User: The target is a DUF4258 domain-containing protein from Thermoprotei.

Target sequence: MNNFSGEKSFWKIRVSKHAVHRMKERRISLEDIYDTINDPYMYFYDSWNDLYLAVNIRGYAVVYAFHGNIVEIVTVLGKREFEALLSKYGKSRYKHL

Starting minibinder: NPPNYIVEIEITIIDAYEFVEDNVGEEIEIQLQVYDPEAGEYSEPRSYTIEELRQLAEEAEAAGPEARAQRYLLTITIIDERAARRRQ

Modelled complex:
């Protein structure tokens, strides 16, 4: 099996200022972000905004976009925030991958 | 070489220091680039220690609002020694 550069290797992650603030609020580390994106518990596509959501076992979601080999972290949603979005917009917006 | 990943963040120097302090393990490399709004581009990257980052943050706090608002690109390179040991 390959190392961290395996099938979901991202050699650059860009974090928005908003995402930095949200990470601090929710006490989510860079390691948490990296681990969640590379091995999500659940994985969704936001068809309205062309964004991906990687959900970890604790229930929070890392919201990100691809730009070639760069992954841009747009925000982090807490468990309740993500559950509310799923409930409100459902499968018409969020496609389970 | 050990596998690594690069994290880029547009940020102020005070927030950069706080972010690194909150997220640092022993195996990171830190670079900053200063944004020049007149040129519309970032400077060449320079490497910094955590202590140098702290000193820059203290200087910005003392210098006033414009210095505190100065835009930087923070680049953190994180090295995962566990993956390197597995390959060997």
């Amino acid at each position: 099996m390959n190392n961290f550069s395996g099938e979901k290797s991202f050699w650059k992650i860009r974090v928005s200022k908003h995402a930095v603030h949200r990470m601090k609020e929710r006490r989510i580390s860079l390691e948490d972000i990296y681990d969640t994106i590379n091995d999500p518990y659940m994985y969704f596509y936001d068809s309205w905004n062309d964004l991906y959501l990687a959900v970890n076992i604790r229930g929070y979601a890392v919201v990100y976009a691809f730009h070639g080999n760069i992954v841009e972290i747009v925000t982090v949603l807490g468990k309740r925030e993500f559950e509310a979005l799923l409930s409100k917009y459902g499968k018409s917006r969020y496609k389970h991958l | 070489n050990p596998p690594n990943y690069i994290v880029e963040i547009e940020i102020t120097i005070i927030d950069a220091y706080e972010f690194v302090e909150d997220n640092v393990g022993e195996e990171i490399e830190i670079q900053l680039q200063v944004y020049d709004p007149e040129a519309g581009e970032y400077s060449e990257p320079r490497s910094y220690t955590i202590e140098e980052l702290r000193q820059l943050a203290e200087e910005a706090e003392a210098a006033g609002p414009e210095a505190r608002a100065q835009r930087y690109l923070l680049t953190i390179t994180i090295i995962d020694e566990r993956a390197a040991r597995r390959r060997q």

Advisor: Every structure and every effect on binding described here comes from computation, not from experiment.

User: What do the binder substitutions V24A and D80A do?

Advisor: The design ranks better and becomes the working design. Neither position, one in a loop and one in a helix, holds a lasting contact with the target before or after. Elsewhere, binder P3 settles against target W11, while binder N4 meets target F10 and forms a backbone hydrogen bond with W11. The effect seems indirect and can't be assigned to either substitution.

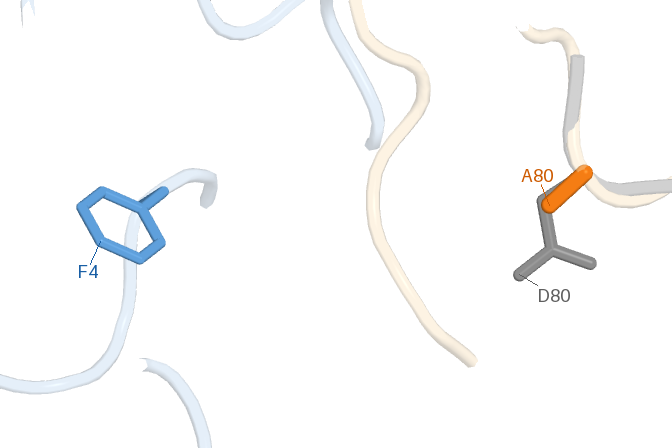
D80A near target F4, with the old side chain in gray, the new one in orange and target residues in blue. The close-ups each come from a single predicted structure, whose polar contacts are dashed; only those that persist from model to model count as bonds in the text.

User: What about I6T with I9L?

Advisor: Predicted binding is weaker, so both are dropped. In the binder's first strand, T6 keeps the backbone hydrogen bonds to target W11 and I13 but loses isoleucine's contact with F10. L9 still reaches target V15, but no longer V20. Either loss of nonpolar contact could be responsible.

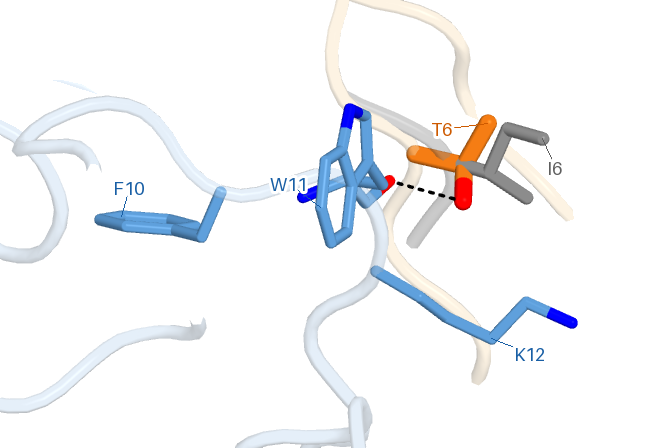
I6T beside target F10, W11 and K12.

User: And I6V with I28P?

Advisor: This ranks better, and both join the working design. Binder V6 keeps the backbone bonds and the contact with target F10, and also touches K12. Valine is shaped like threonine but wholly nonpolar, which may suit the neighboring aromatic ring. Binder position 28 lies in a loop and engages the target in neither form, though its share of the gain can't be separated.

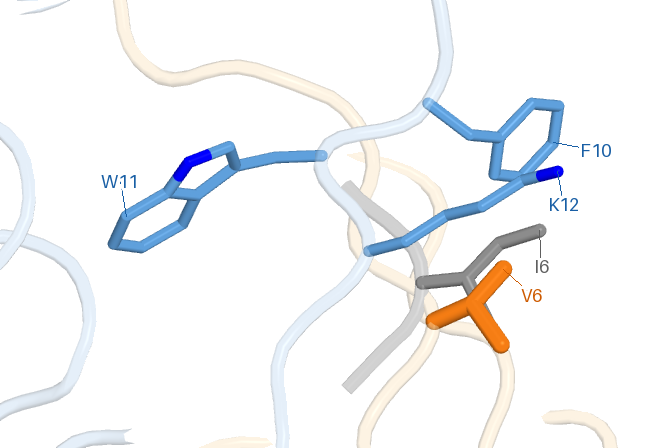
I6V with target F10, W11 and K12.

User: How do Y5V and E66A fare?

Advisor: The predicted effect is negative, and neither is kept. Binder Y5 spans target W11 and L30, whereas valine touches W11, I13 and Y34 but misses L30. The ring's longer reach may matter, although E66A, in a binder helix with no target contact, could also contribute.

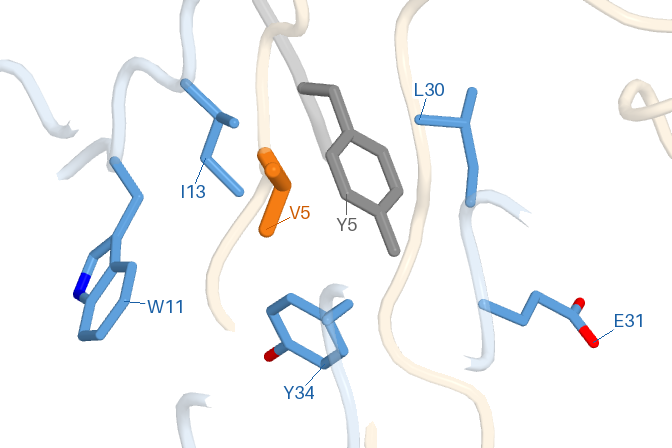
Y5V among target W11, I13, L30, E31 and Y34.

User: What happens with N4E and I79L?

Advisor: The design ranks far worse and is discarded. In the working design, binder loop residues N4 and I79 both rest against target F10, and N4 bonds to the backbone of W11. The variant can't be placed reliably on the target, so there are no new contacts to show which substitution is at fault.

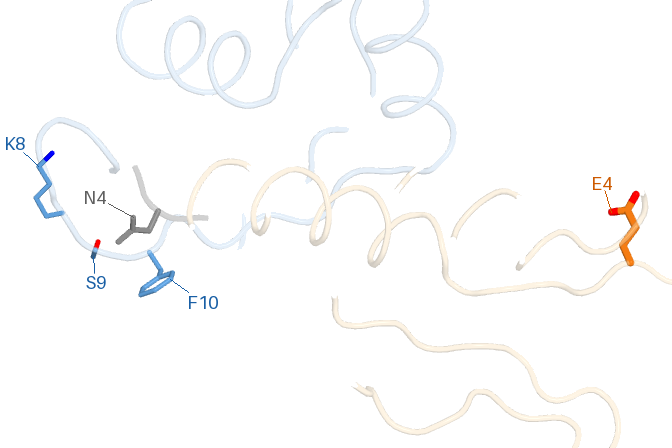
N4E laid onto the earlier design's pose, near target K8, S9 and F10.

User: What does P2Y do?

Advisor: Predicted binding is stronger, and the working design takes it on. Proline in this binder loop touches only target E31. Tyrosine lies along E31, Y34 and D35 and hydrogen bonds to D35. A broad ring tipped with a hydroxyl plausibly suits this helical patch of aromatic and acidic side chains.

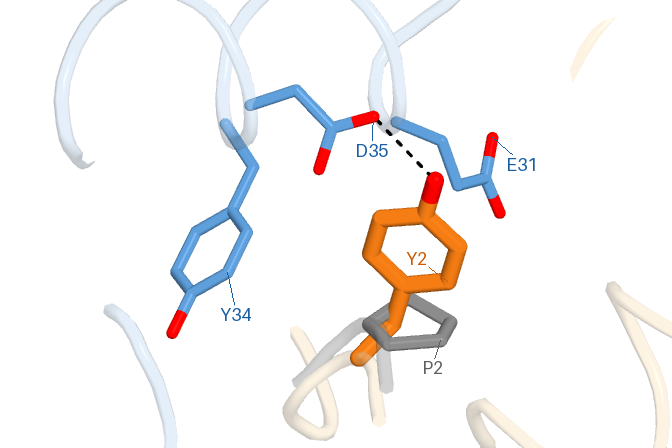
P2Y with target E31, Y34 and D35.

User: And I78G?

Advisor: It has a large negative predicted effect, so isoleucine stays. Binder I78 only grazes target L30, and losing that hardly explains the drop. Glycine is a poor strand former and may loosen the binder's sheet. Consistent with a wider shift, binder Y5 leaves target L30 and binder V6 leaves target F10.

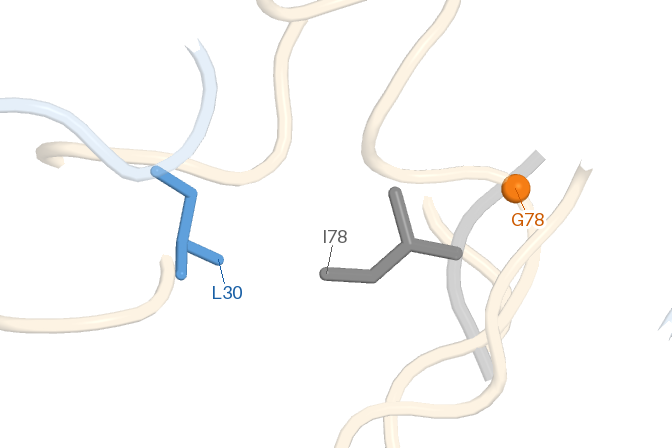
I78G near target L30.

User: What about A69R?

Advisor: The ranking is about the same, and the working design stays as it is. Neither alanine nor arginine at this binder helix position engages the target, so the added charge appears to have no partner there.

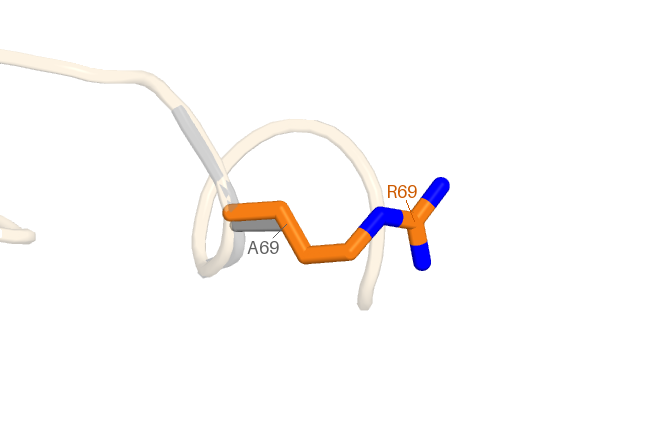
A69R, with no target residue close enough to be drawn.

User: How does F19I fare?

Advisor: It ranks far worse and is set aside. From the binder's first helix, F19 presses against target V20 and L30. With isoleucine, no dependable binding arrangement emerges. A shorter, branched side chain may be unable to fill the space the flat ring occupies.

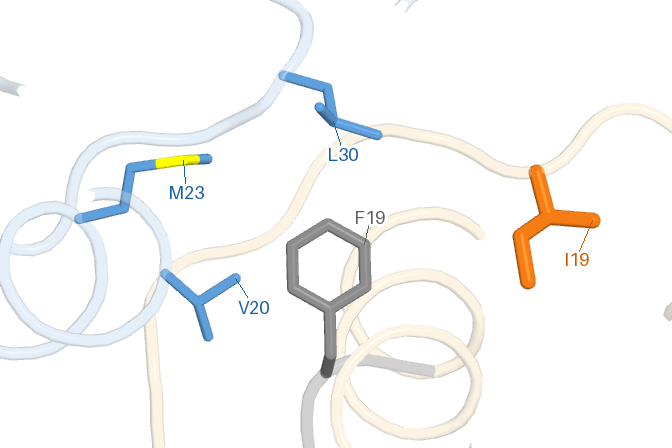
F19I laid onto the earlier design's pose, with target V20, M23 and L30.

User: What is the effect of A84E?

Advisor: Predicted binding is essentially unchanged, and the substitution isn't carried forward. This position in the binder's last helix makes no stable target contact with either side chain. Binder Y2 picks up a backbone hydrogen bond to target K8, without evident benefit.

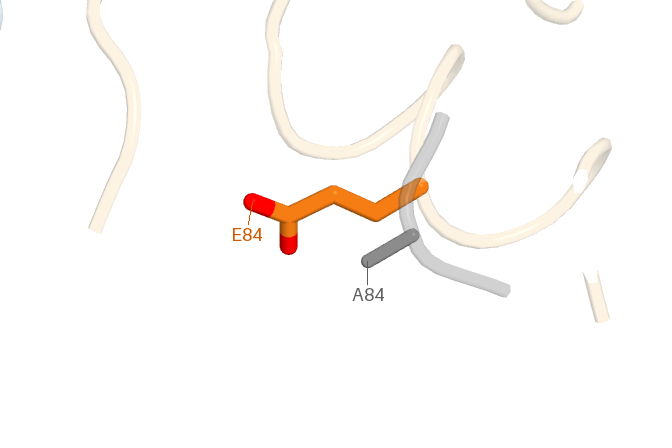
A84E, with no target residue near enough to show.

User: What about Y5V together with E18D?

Advisor: The pair ranks worse, so neither is adopted. Binder V5 touches target W11 and I13 but again misses L30. In the binder's first helix, E18 forms a salt bridge with target K24, which aspartate, equally charged but shorter, only brushes. The bridge from binder R87 to target E31 also goes. Both substitutions may contribute.

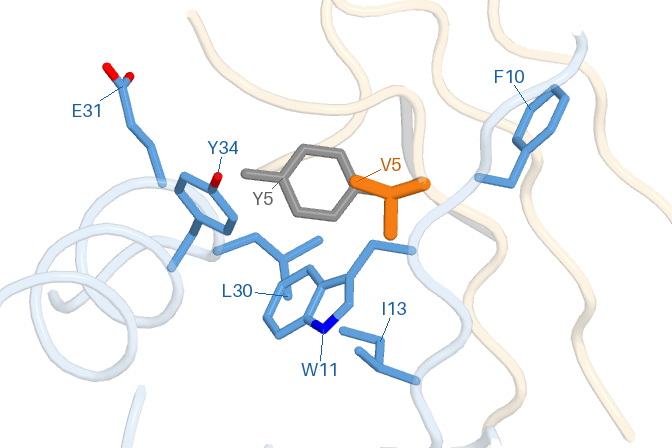
Y5V with target F10, W11, I13, L30, E31 and Y34.

User: And N4M?

Advisor: Predicted binding is much weaker, and N4 is retained. Methionine only skims target F10 and W11, losing the backbone hydrogen bond to W11. Binder Y2 also loses its contacts with target E31, Y34 and D35. Since the lost W11 bond involves the backbone, asparagine probably helps by shaping the loop, which might also account for the result with N4E.

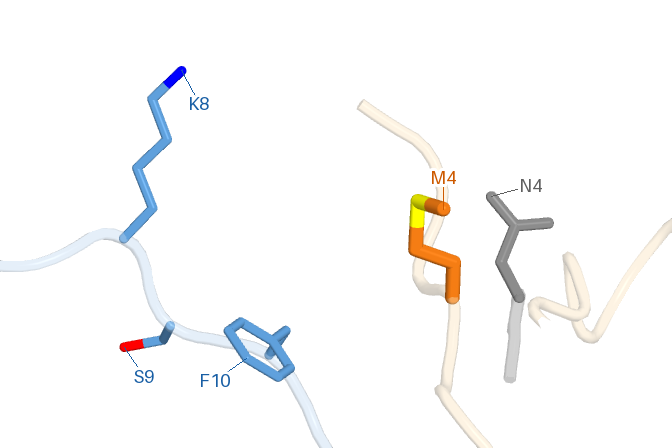
N4M near target K8, S9 and F10.

User: What does E18K do?

Advisor: The predicted effect is strongly negative, so it is left out. The salt bridge to target K24 disappears, and binder K18 finds no lasting partner. Two nearby positive charges would be expected to repel. A new bridge from binder E8 to target K12 doesn't compensate, and binder Y2 loses its hydrogen bond to target D35.

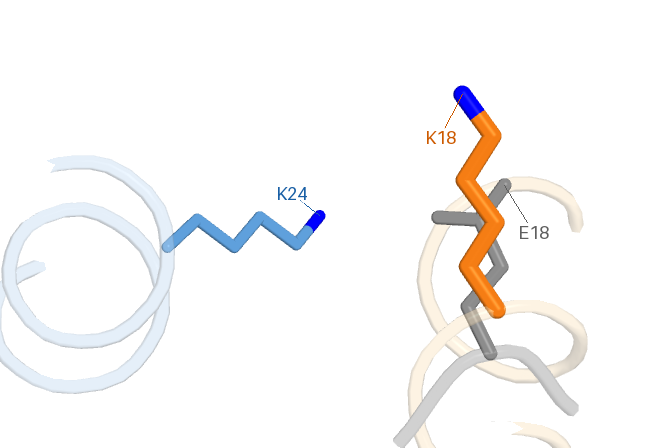
E18K near target K24.

User: What about F19L?

Advisor: This design ranks far worse, and phenylalanine stays. The binder ring's contacts with target V20 and L30 give way to a complex too uncertain to interpret. Leucine, like isoleucine, is hydrophobic, so the position seems to need the ring's size or shape as well.

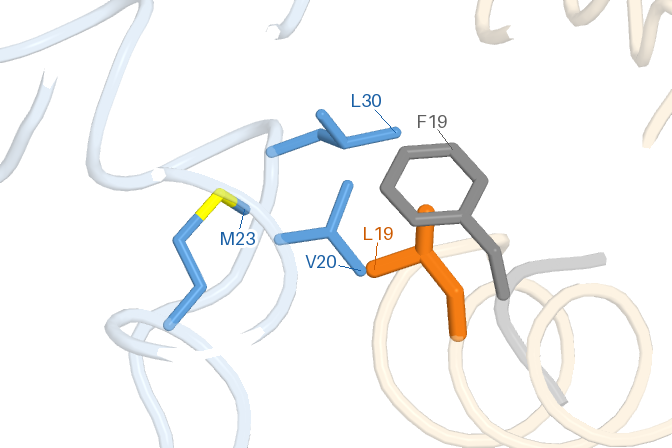
F19L with target V20, M23 and L30.

User: How do Y2N and R87H fare?

Advisor: Predicted binding is far weaker, and both are rejected. Binder N2 keeps none of tyrosine's contacts with target E31, Y34 and D35. Binder H87, shorter than arginine and mostly uncharged, loses the salt bridge to target E31. Both let go of the same target helix, and their separate costs are unknown.

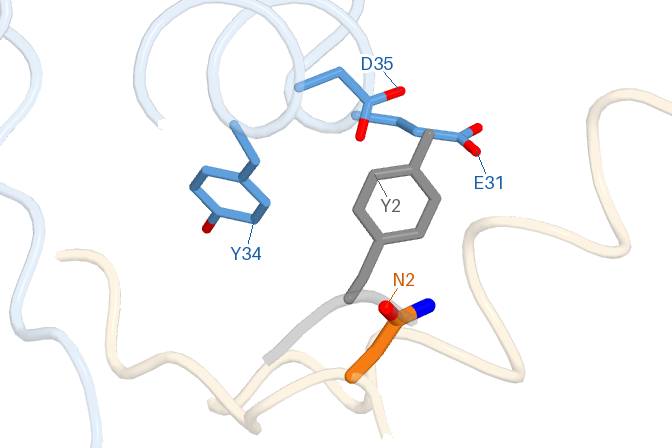
Y2N near target E31, Y34 and D35.

User: What happens with E10K and F19I?

Advisor: Together they rank far worse and aren't kept. Binder E10 lightly touches target K17 and binder F19 meets target V20 and L30, but the variant has no trustworthy placement. Lysine near K17 could be unfavorable, yet F19I alone gives the same kind of result, so little can be said about E10K.

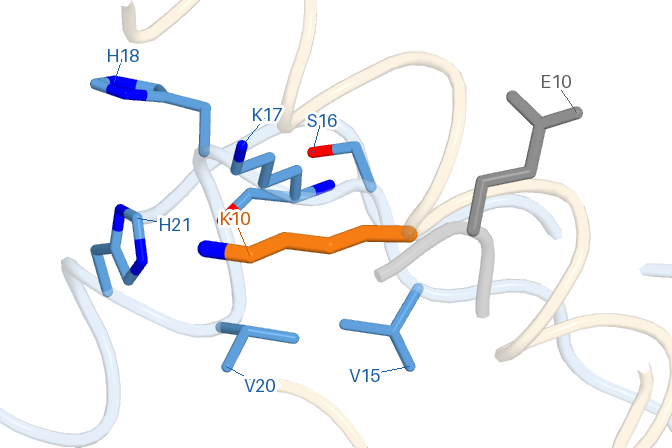
E10K laid onto the earlier design's pose, with target V15, S16, K17, H18, V20 and H21.

User: And Y5V with A39E?

Advisor: The predicted effect is negative, leaving the working design unchanged. Binder V5 touches target W11 and I13 without reaching L30, and the salt bridge from binder D22 to target K24 is lost. Binder loop position 39 engages the target in neither form. Every design with Y5V ranks worse, which points to the missing ring, although it is never tried alone.

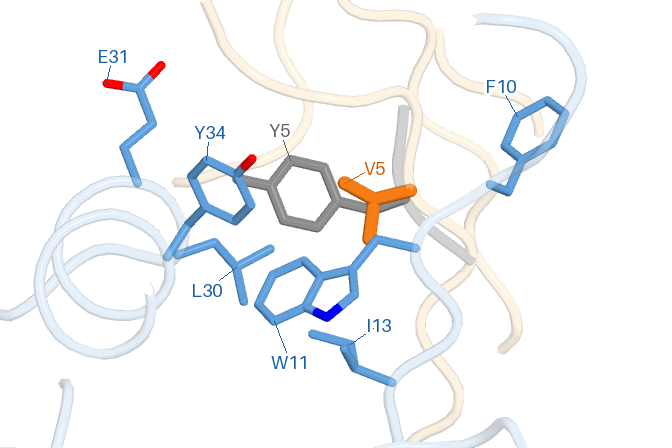
Y5V amid target F10, W11, I13, L30, E31 and Y34.

User: Which design is best overall, and what does this target want?

Advisor: The best carries P2Y, I6V, V24A, I28P and D80A. It ranks far better than the start, and its predicted interface is confident.

Final sequence: NYPNYVVEIEITIIDAYEFVEDNAGEEPEIQLQVYDPEAGEYSEPRSYTIEELRQLAEEAEAAGPEARAQRYLLTITIIAERAARRRQ

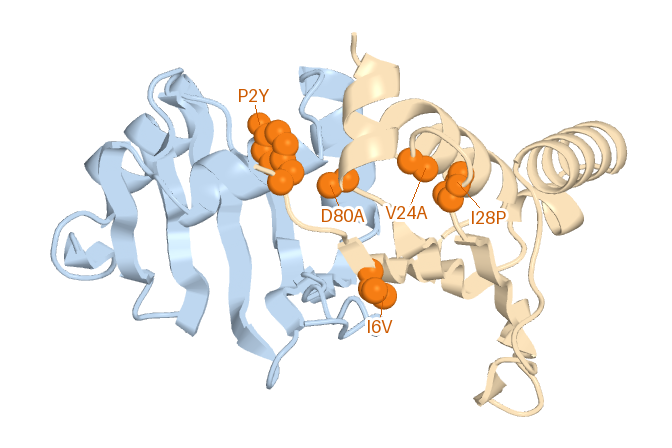
The final complex, with the target in pale blue, the binder in pale orange and side chains that differ from the start as orange spheres.

The predictions favor a binder strand paired with the target's, with backbone hydrogen bonds from binder N4, V6 and E8 to target W11, I13 and V15. Nonpolar side chains flank this pairing, with binder V6 against target F10 and binder I9 against target V15 and V20.

Aromatic rings are favored at three binder positions: Y2 along target E31, Y34 and D35, F19 against target V20 and L30, and probably Y5 across target W11 and L30. Complementary charges complete the interface, with binder E18 and D22 facing target K24 and binder R87 facing target E31.

The predictions argue against smaller aliphatic side chains at binder position 19, a positive charge at 18, methionine in place of N4 and glycine at 78. Shortening Y5 or E18 also looks unfavorable, though that evidence comes from paired substitutions. Adding charge away from the interface, at binder position 69 or 84, makes little predicted difference.